The binder covers a face of its target where two helical stretches and the loops that follow them set hydrophobic side chains beside a run of acidic ones. The target is an autophagy-related protein from an unclassified Symploca, possibly just one domain of it, and the binder is a 118-residue nanobody. All structures and binding outcomes here are computed predictions, with nothing measured at the bench.

Target sequence: MHFEVRFADFLKMLSKYPDRVPVIVEKSEGSMMPDLDKPKYFVPATLTVSAFIYTIRVRLNLAEEKDLSFLIKKKVITDISNTMETIYSEYEDEDGFLYIAYS

Starting nanobody: EVQLVESGGGLVQAGGSLRLSCAASGSILSDYTTRWYRQAPGKQRELVASISRNGNIIYVDSVKGRFTISRDNAENTLYLQMNSLKPEDTAVYYCWDMVLNYGGEPYWGQGTQVTVSS

Modelled complex:
């Protein structure tokens, strides 16, 4: 995806859905987890981190016993009761996306 | 309860300048992403500028180099400095705060009208 097209789409989405947060989800470096088929999410600001982890688990079709963790800047998110707006406000990247890795 | 009160709008000739202010109460603006949006007659509301908790700033292309978003943490106030104004900047300008109300929605100000005459 070209940066200019992605950024234009991002601006349109922020205008249309100010109550959502834009997130890029990618596999953590060195993780043995499956690849995710869709990396870009525009999630409700009220969604908890734990609820979003569950969404990603479903998309990865993980077995019930398999643990999934989210990382930001290589650090595991431990307080998964926080809302997506809280972690977005703290960790938003300069391009306007929140980048989350899974492992 | 969060309240956002915009001020500083008005009528200005093309090429002129205005500074918009958004005074906040009930929320600490430096704890959240805060933004300016605008809505021109007959058009959908669009993002103008965004400033994150950590000070990362984003502008829509049409205002880059002309508008400056800033935040005064001591005054709990968001600003939009608008220079080299064009008639296409005519709109109601809204302050926006990512902090969520009781219904799970972000807060909006009531807006301030900016009219740029040619």
């Amino acid at each position: 995806m070209h940066f200019e097209v992605r950024f234009a789409d991002f601006l349109k989405m922020l205008s249309k859905y100010p109550d959502r947060v834009p997130v890029i989800v990618e596999k953590s470096e060195g993780s043995m987890m499956p690849d995710l088929d869709k990396p870009k999410y525009f999630v409700p600001a009220t969604l908890t981190v734990s609820a979003f982890i569950y969404t990603i688990r479903v998309r990865l079709n993980l077995a019930e016993e398999k643990d999934l963790s989210f990382l930001i800047k290589k650090k595991v998110i431990t307080d998964i009761s926080n809302t997506m707006e809280t972690i977005y406000s703290e960790y938003e990247d300069e391009d306007g996306f929140l980048y989350i890795a899974y492992s | 309860e969060v309240q956002l009160v915009e001020s500083g709008g008005g009528l200005v000739q093309a090429g002129g300048s205005l500074r918009l202010s958004c005074a906040a109460s009930g929320s600490i603006l430096s704890d959240y992403t805060t933004r300016w949006y605008r809505q021109a007659p007959g058009k959908q509301r669009e993002l103008v500028a965004s400033i994150s908790r950590n000070g990362n700033i984003i502008y829509v292309d049409s205002v880059k180099g002309r508008f400056t978003i800033s935040r005064d943490n001591a005054e709990n106030t968001l600003y939009l400095q608008m220079n080299s104004l064009k008639p296409e900047d005519t709109a109601v300008y809204y302050c926006w705060d990512m902090v969520l109300n009781y219904g799970g929605e972000p807060y909006w100000g009531q807006g301030t009208q900016v009219t740029v005459s040619s």

Residues are numbered sequentially along each chain, not by an antibody scheme. At the start, the nanobody's CDR1 and CDR2 lie along target residues E85 to E94, with CDR2 also reaching F7 and F10. Its framework meets target L14, S15 and P18, and CDR3 spans P18, D19, A45, T46, E85 and Y88. Each variant is built on and compared with the parent sequence, the best design up to that point.

## Position 98

Does M98→F sacrifice binding strength? No, predicted strength improves. In CDR3, methionine packs against target E85 and Y88. Phenylalanine keeps both and adds D19, V21 and A45, so the broad ring probably fills this partly hydrophobic patch more fully. F98 joins the parent sequence.

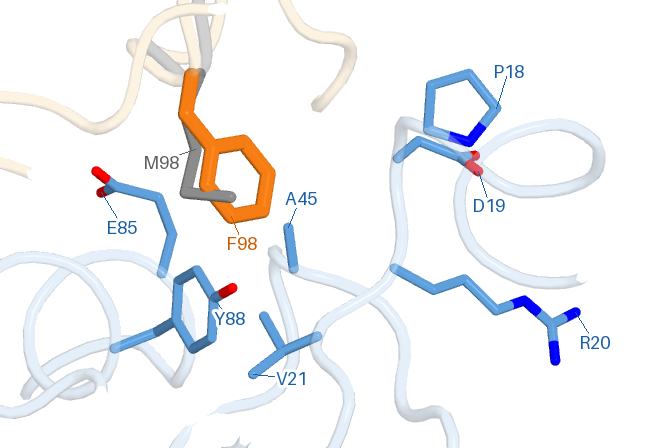
M98→F, with the old side chain gray, the new one orange, and target residues including D19, V21, A45, E85 and Y88 blue. Only one of the repeated predictions is pictured each time, with dashes for its possible hydrogen bonds; the text follows the consensus of the predictions, so the two can differ.

## Positions 32, 52 and 53

Would Y32→D + S52→N + R53→Y leave the nanobody binding any differently from the parent sequence? Yes, far more weakly by prediction, and no reliable pose emerges. The original residues rest on target E85, E92 and S89, respectively. An aspartate near E85 could be repelled, but any of the three mutations may be responsible.

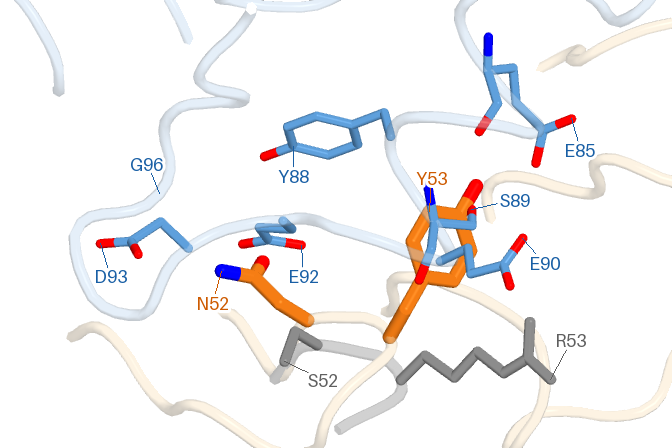
R53→Y + S52→N overlaid on the parent's pose, near target E85, S89, E90 and E92.

## Positions 31, 32 and 52

Would ordering D31→A + Y32→H + S52→R give me a better binder than I have now? No, a much worse one is predicted, with no dependable placement on the target. In CDR1, D31 only grazes target S89 and Y32 lies against E85. Arginine at 52 would complement the charge of target E92, but may be too long for a space that serine occupies.

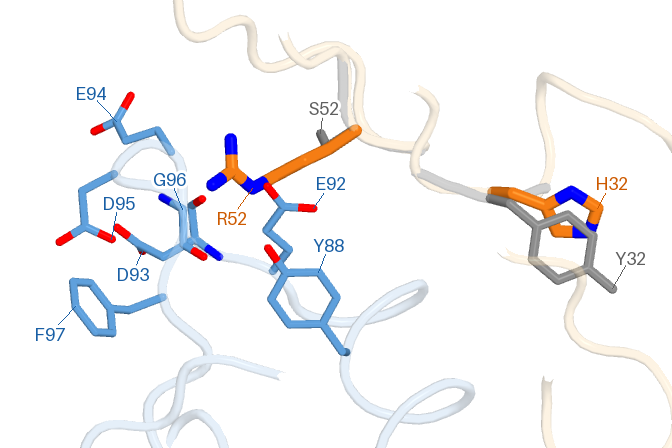
S52→R + Y32→H superimposed on the parent's pose, beside target Y88 and E92 through F97.

## Position 58

Does I58→K cost binding strength? Yes, predicted strength falls sharply, and the binding pose becomes uncertain. In this parent, the CDR2 isoleucine lightly brushes target F7, F10 and L11 on one side and E94, D95 and G96 on the other. Lysine could in principle suit such a half greasy, half acidic site, so these faint contacts do not explain the loss.

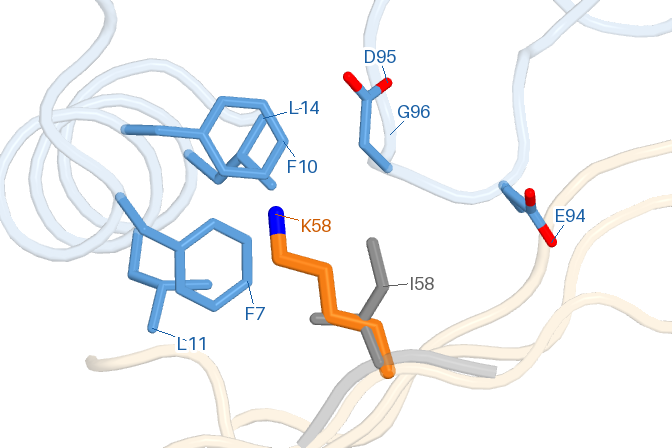
I58→K overlaid on the parent's pose, among target F7, F10, L11, E94, D95 and G96.

## Positions 98 and 100

Would F98→W + L100→I change how the nanobody binds? Yes, it is predicted to bind far more weakly, without a trustworthy pose. F98 sits among target D19, V21, A45, E85 and Y88, and L100 lies on A45, T46 and E85. The larger indole might crowd this patch, or isoleucine's branch near the backbone might reshape CDR3.

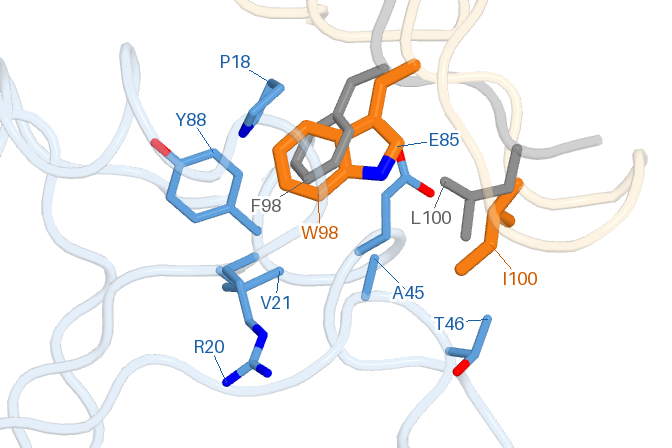
F98→W + L100→I near target P18, V21, A45, T46, E85 and Y88.

## Positions 32, 53 and 102

Would ordering Y32→L + R53→L + Y102→R get me a better binder? Yes, a better one is predicted. Residue 32 moves from target E85 to S89. Where R53 merely packed against target S89, L53 hydrogen-bonds to it through the main chain and also touches E90. Residue 102, in CDR3, has no lasting target contact in either form.

Nearby, the nanobody's T33 trades its hydrogen bond to target E92 for bonds to E85 and S89. Its L47 leaves target L14, and its N56 leaves E94. The smaller leucines may let CDR1 and CDR2 settle closer around S89, although the credit cannot be divided. All three mutations are carried forward.

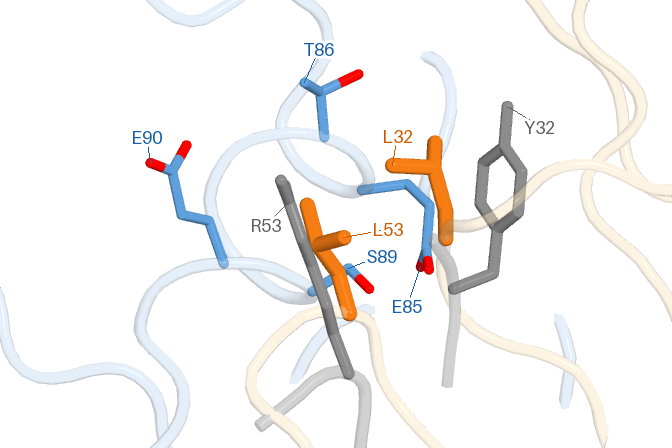
R53→L + Y32→L beside target E85, T86, S89 and E90.

## Positions 59 and 98

Does Y59→L + F98→L give up binding strength? Yes, a great deal in the prediction, which finds no convincing pose. F98 now packs against target A45, T46, T83 and E85, and leucine offers less surface to cover them. Y59 in CDR2 makes no consistent target contact, so any effect there would presumably be indirect.

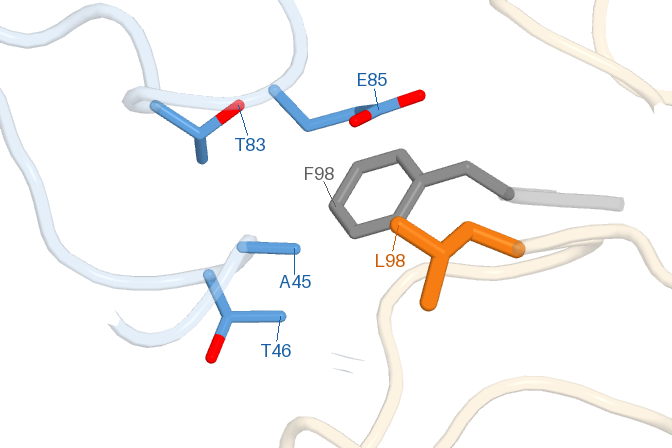
F98→L next to target A45, T46, T83 and E85.

## Positions 33 and 53

Would T33→E + L53→F bind any differently from the parent sequence? Yes, modelled binding is far weaker and the pose is unresolved. T33 hydrogen-bonds to target E85 and S89, so glutamate would bring a negative charge up against an acidic partner. A phenyl ring at 53 could also disturb the close main-chain approach to S89.

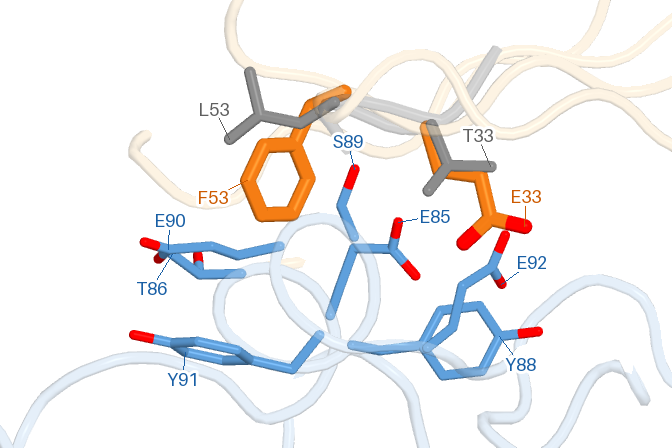
L53→F + T33→E laid over the parent's pose, near target E85, Y88, S89 and E90.

## Position 33

Would ordering T33→V improve on the binder I have? No, it is expected to be far worse, with no well-defined pose. Valine has nearly the shape of threonine but puts a methyl in place of the hydroxyl. This single change suggests that CDR1 depends on the hydroxyl's hydrogen bonds to target E85 and S89, for which shape alone is no substitute.

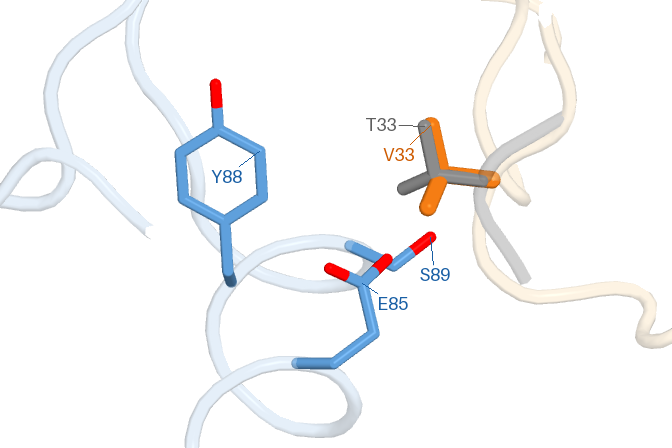
T33→V overlaid on the parent's pose, facing target E85, Y88 and S89.

## Positions 56 and 103

Does N56→D + G103→E sacrifice binding strength? Yes, predicted strength drops steeply, leaving no credible pose. N56 in CDR2 hydrogen-bonds to target E92 and the backbone of D93, while G103 in CDR3 just skims T83. Aspartate lacks the amide's hydrogen-bond donor, and both mutations add negative charge toward an acidic surface, a plausible source of repulsion.

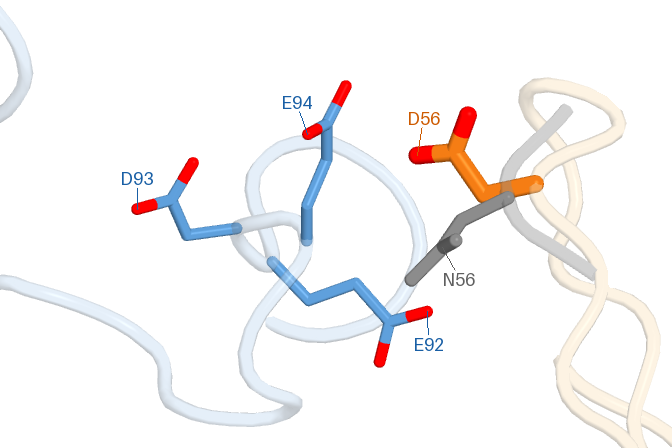
N56→D superimposed on the parent's pose, beside target E92, D93 and E94.

## Positions 35 and 58

Would R35→N + I58→F make any difference to binding? Yes, computed binding is much weaker, and the nanobody has no clear placement. R35 in CDR1 lies along target L14 and hydrogen-bonds to the backbone of P18, a reach that asparagine probably cannot match. I58 packs against target F7 and F10, where another ring might stack but might equally fail to fit.

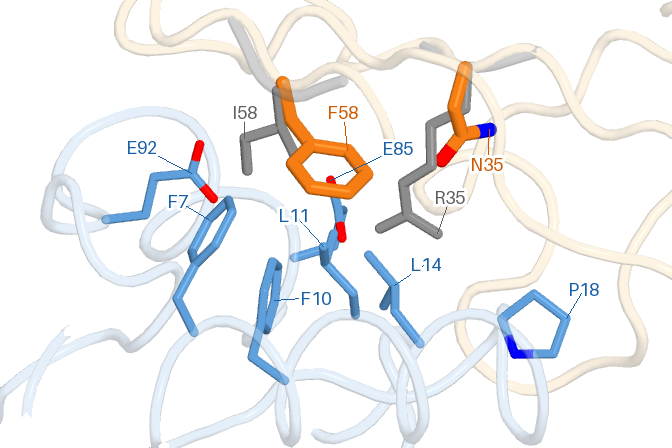
I58→F + R35→N laid over the parent's pose, near target F7, F10, L14 and P18.

## Positions 53 and 98

Would ordering L53→R + F98→L give me a better binder? No, a far worse one by prediction, although it still adopts a pose. R53 keeps the backbone-to-backbone bond with target S89 and gains a salt bridge to E90, but loses the other hydrogen bond to S89. L98 retains target A45 and E85 while losing T46 and T83.

The hydrogen bonds from nanobody T33 to target E85 and from nanobody W96 to target D19 also disappear. A new salt bridge evidently does not guarantee a better predicted interface.

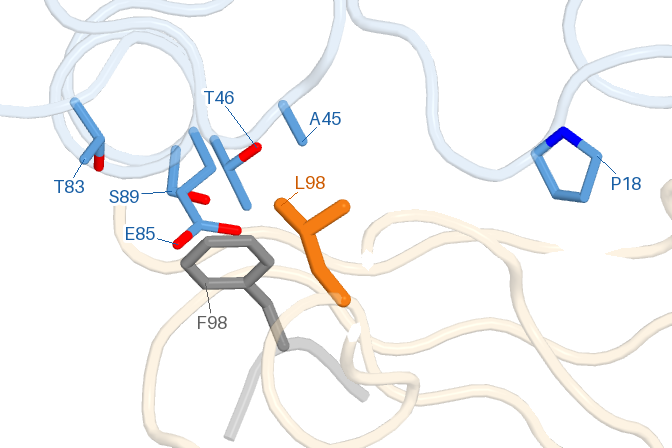
F98→L with target P18, A45, T46, T83, E85 and S89.

## Positions 52, 56 and 58

Does S52→L + N56→S + I58→T cost binding strength? Yes, the predicted loss is large, and no pose can be trusted. S52 and N56 both hydrogen-bond to target E92. Leucine's side chain cannot do so, and serine at 56 may fall short. Threonine at 58 also offers less hydrophobic surface to target F7 and F10, giving three possible causes within CDR2.

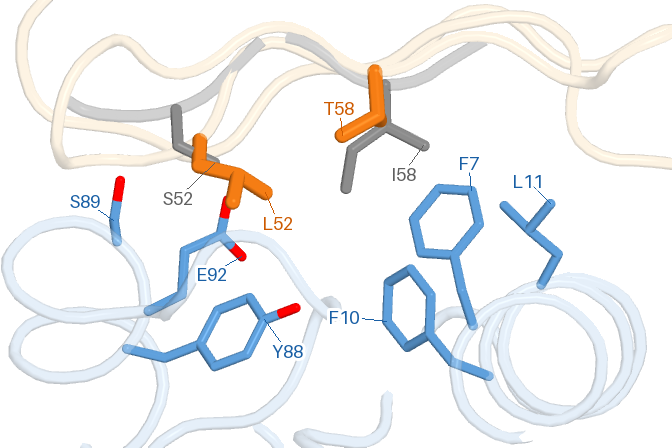
I58→T + S52→L overlaid on the parent's pose, near target F7, F10, Y88 and E92.

## Position 59

Would Y59→G bind any differently from the parent sequence? Yes, far more weakly in the prediction, with no settled pose. Y59 has no persistent contact with the target, so the interface offers no direct explanation. The tyrosine may support the nanobody's own structure beside residue 58, which would also fit the earlier variant containing Y59→L.

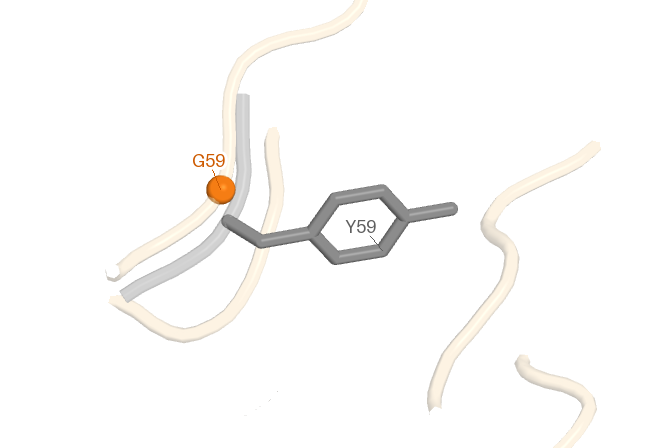
Y59→G, with no target residue near enough to be drawn.

## Positions 32, 53 and 54

Would ordering L32→R + L53→E + N54→D get me a better binder? No, a much worse one is expected, and its pose is undetermined. All three original residues touch target S89, and N54 also packs against E90 and bonds to the backbone of E92. Two new carboxylates close to these glutamates may be repelled, though the long arginine could also be at fault.

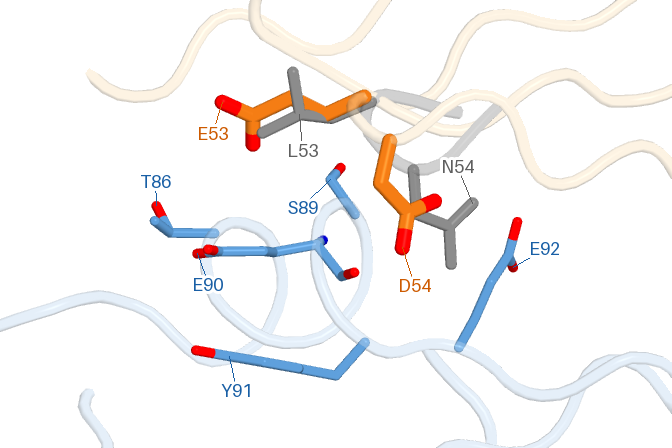
L53→E + N54→D beside target S89, E90, Y91 and E92.

## Positions 58 and 98

Does I58→K + F98→P sacrifice binding strength? No, predicted strength improves. K58 keeps isoleucine's packing against target F7 and F10, extends it to E94 and G96, forms a salt bridge with E92 and hydrogen-bonds to the backbone of D93. Its hydrocarbon stem suits the rings, and its charged tip suits the acidic loop.

P98 touches only target E85, giving up A45, T46 and T83. Three hydrogen bonds also go, from nanobody T33, N56 and W96 to target E85, D93 and D19, respectively. Because I58→K alone fared badly in an earlier parent, its value seems to depend on context, whether the proline or the intervening mutations at 32, 53 and 102. Both K58 and P98 enter the parent sequence.

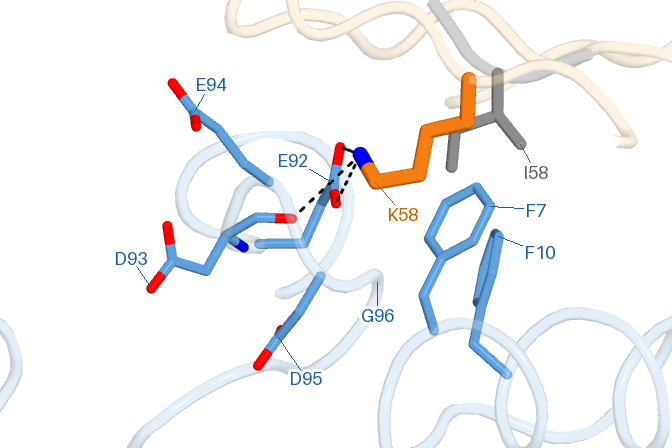
I58→K between target F7 and F10 and the stretch from E92 to G96.

## Positions 54 and 58

Would N54→L + K58→L change binding? Yes, it is predicted to be far weaker, with no reliable pose. N54 hydrogen-bonds to the target backbone at S89, E90 and E92, and K58 engages E92 and D93. Leucine at 58 could still meet target F7 and F10, but neither new side chain can hydrogen-bond, which probably loosens the grip on the acidic loop.

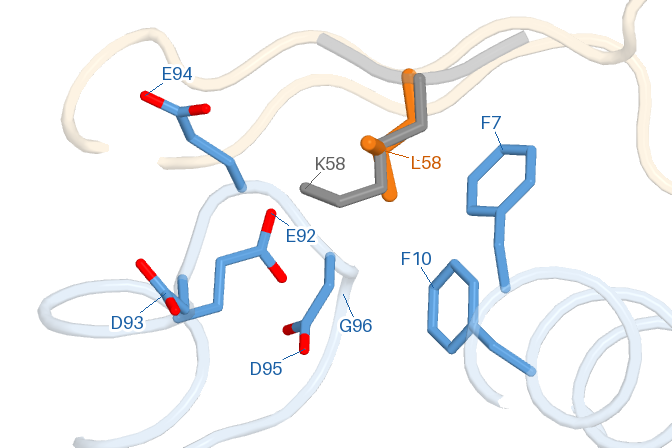
K58→L near target F7, F10, E92, D93 and E94.

## Position 54

Would ordering N54→A give me a better binder than I have now? No, a worse one is predicted, though it keeps a pose. Alanine only grazes target S89 and E90, and the hydrogen bonds from position 54 vanish. The nanobody's S52 also loses its bond to target E92, suggesting that the asparagine both binds the target's main chain and holds its CDR2 neighbors in place.

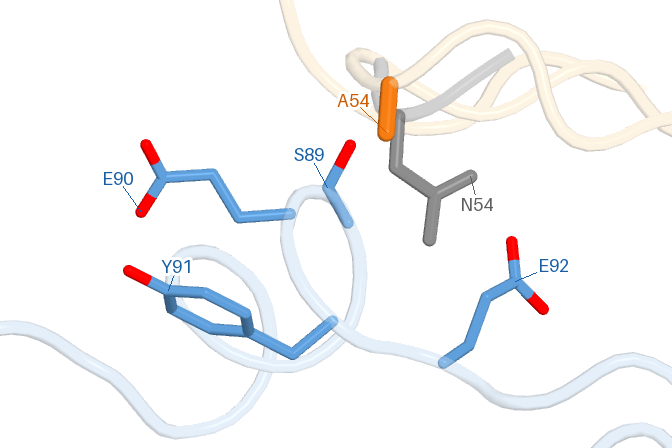
N54→A beside target S89, E90, Y91 and E92.

## Position 102

Does R102→Y give up binding strength? Yes, predicted strength falls a long way, and the pose is no longer dependable. R102 has no steady partner on the target, so contacts do not account for this. Arginine may influence the shape of CDR3 or add helpful positive charge, but the early parents adopted a pose with tyrosine here, so the need may be specific to this background.

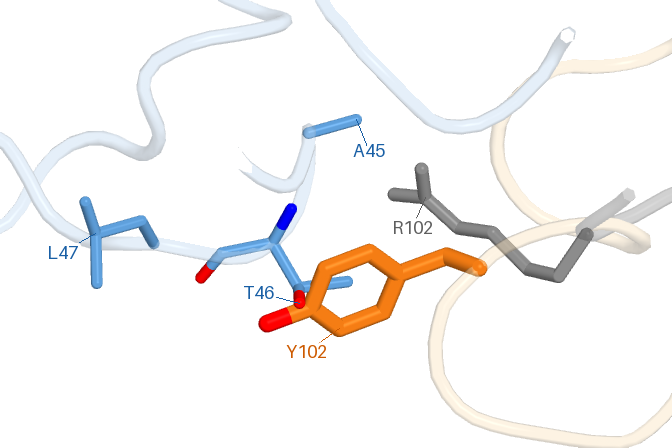
R102→Y superimposed on the parent's pose, with target A45, T46 and L47.

## What the target asks of a binder

The best design overall carries Y32→L + R53→L + I58→K + F98→P + Y102→R, with the proline standing at a position that began as methionine. It is predicted to bind far better than the starting nanobody, and its modelled interface is moderately confident.

Final nanobody: EVQLVESGGGLVQAGGSLRLSCAASGSILSDLTTRWYRQAPGKQRELVASISLNGNIKYVDSVKGRFTISRDNAENTLYLQMNSLKPEDTAVYYCWDPVLNRGGEPYWGQGTQVTVSS

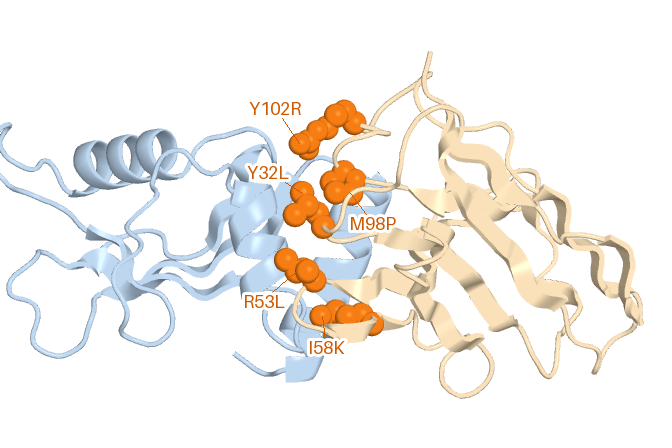
The whole final complex, with the target pale blue, the nanobody pale orange and the side chains that differ from the start as orange spheres.

The predictions favor a close, hydrogen-bonded fit along target S89 to D93. Single mutations support a hydroxyl at nanobody position 33 and an amide at 54. S52 and N56 supply further small polar side chains around target E92, and the leucines at 32 and 53 pack against S89, though none of these four was tested alone. At 58, lysine spans target F7, F10 and the acidic loop, but it is favored only alongside the other final mutations.

Nanobody R35, Y37, L47, W96 and W108 cover target F10, L14, S15 and P18 with long or hydrophobic side chains and hydrogen bonds to the main chain. Position 98 depends on context, with phenylalanine favored over methionine early and proline accepted together with K58. The predictions also favor keeping Y59 and R102, although neither steadily touches the target.

They argue against removing the polar groups at 33 and 54. Less certainly, since these changes came in groups, they also disfavor bulk at 52, leucine or tryptophan at 98, and new acidic residues facing this already acidic surface.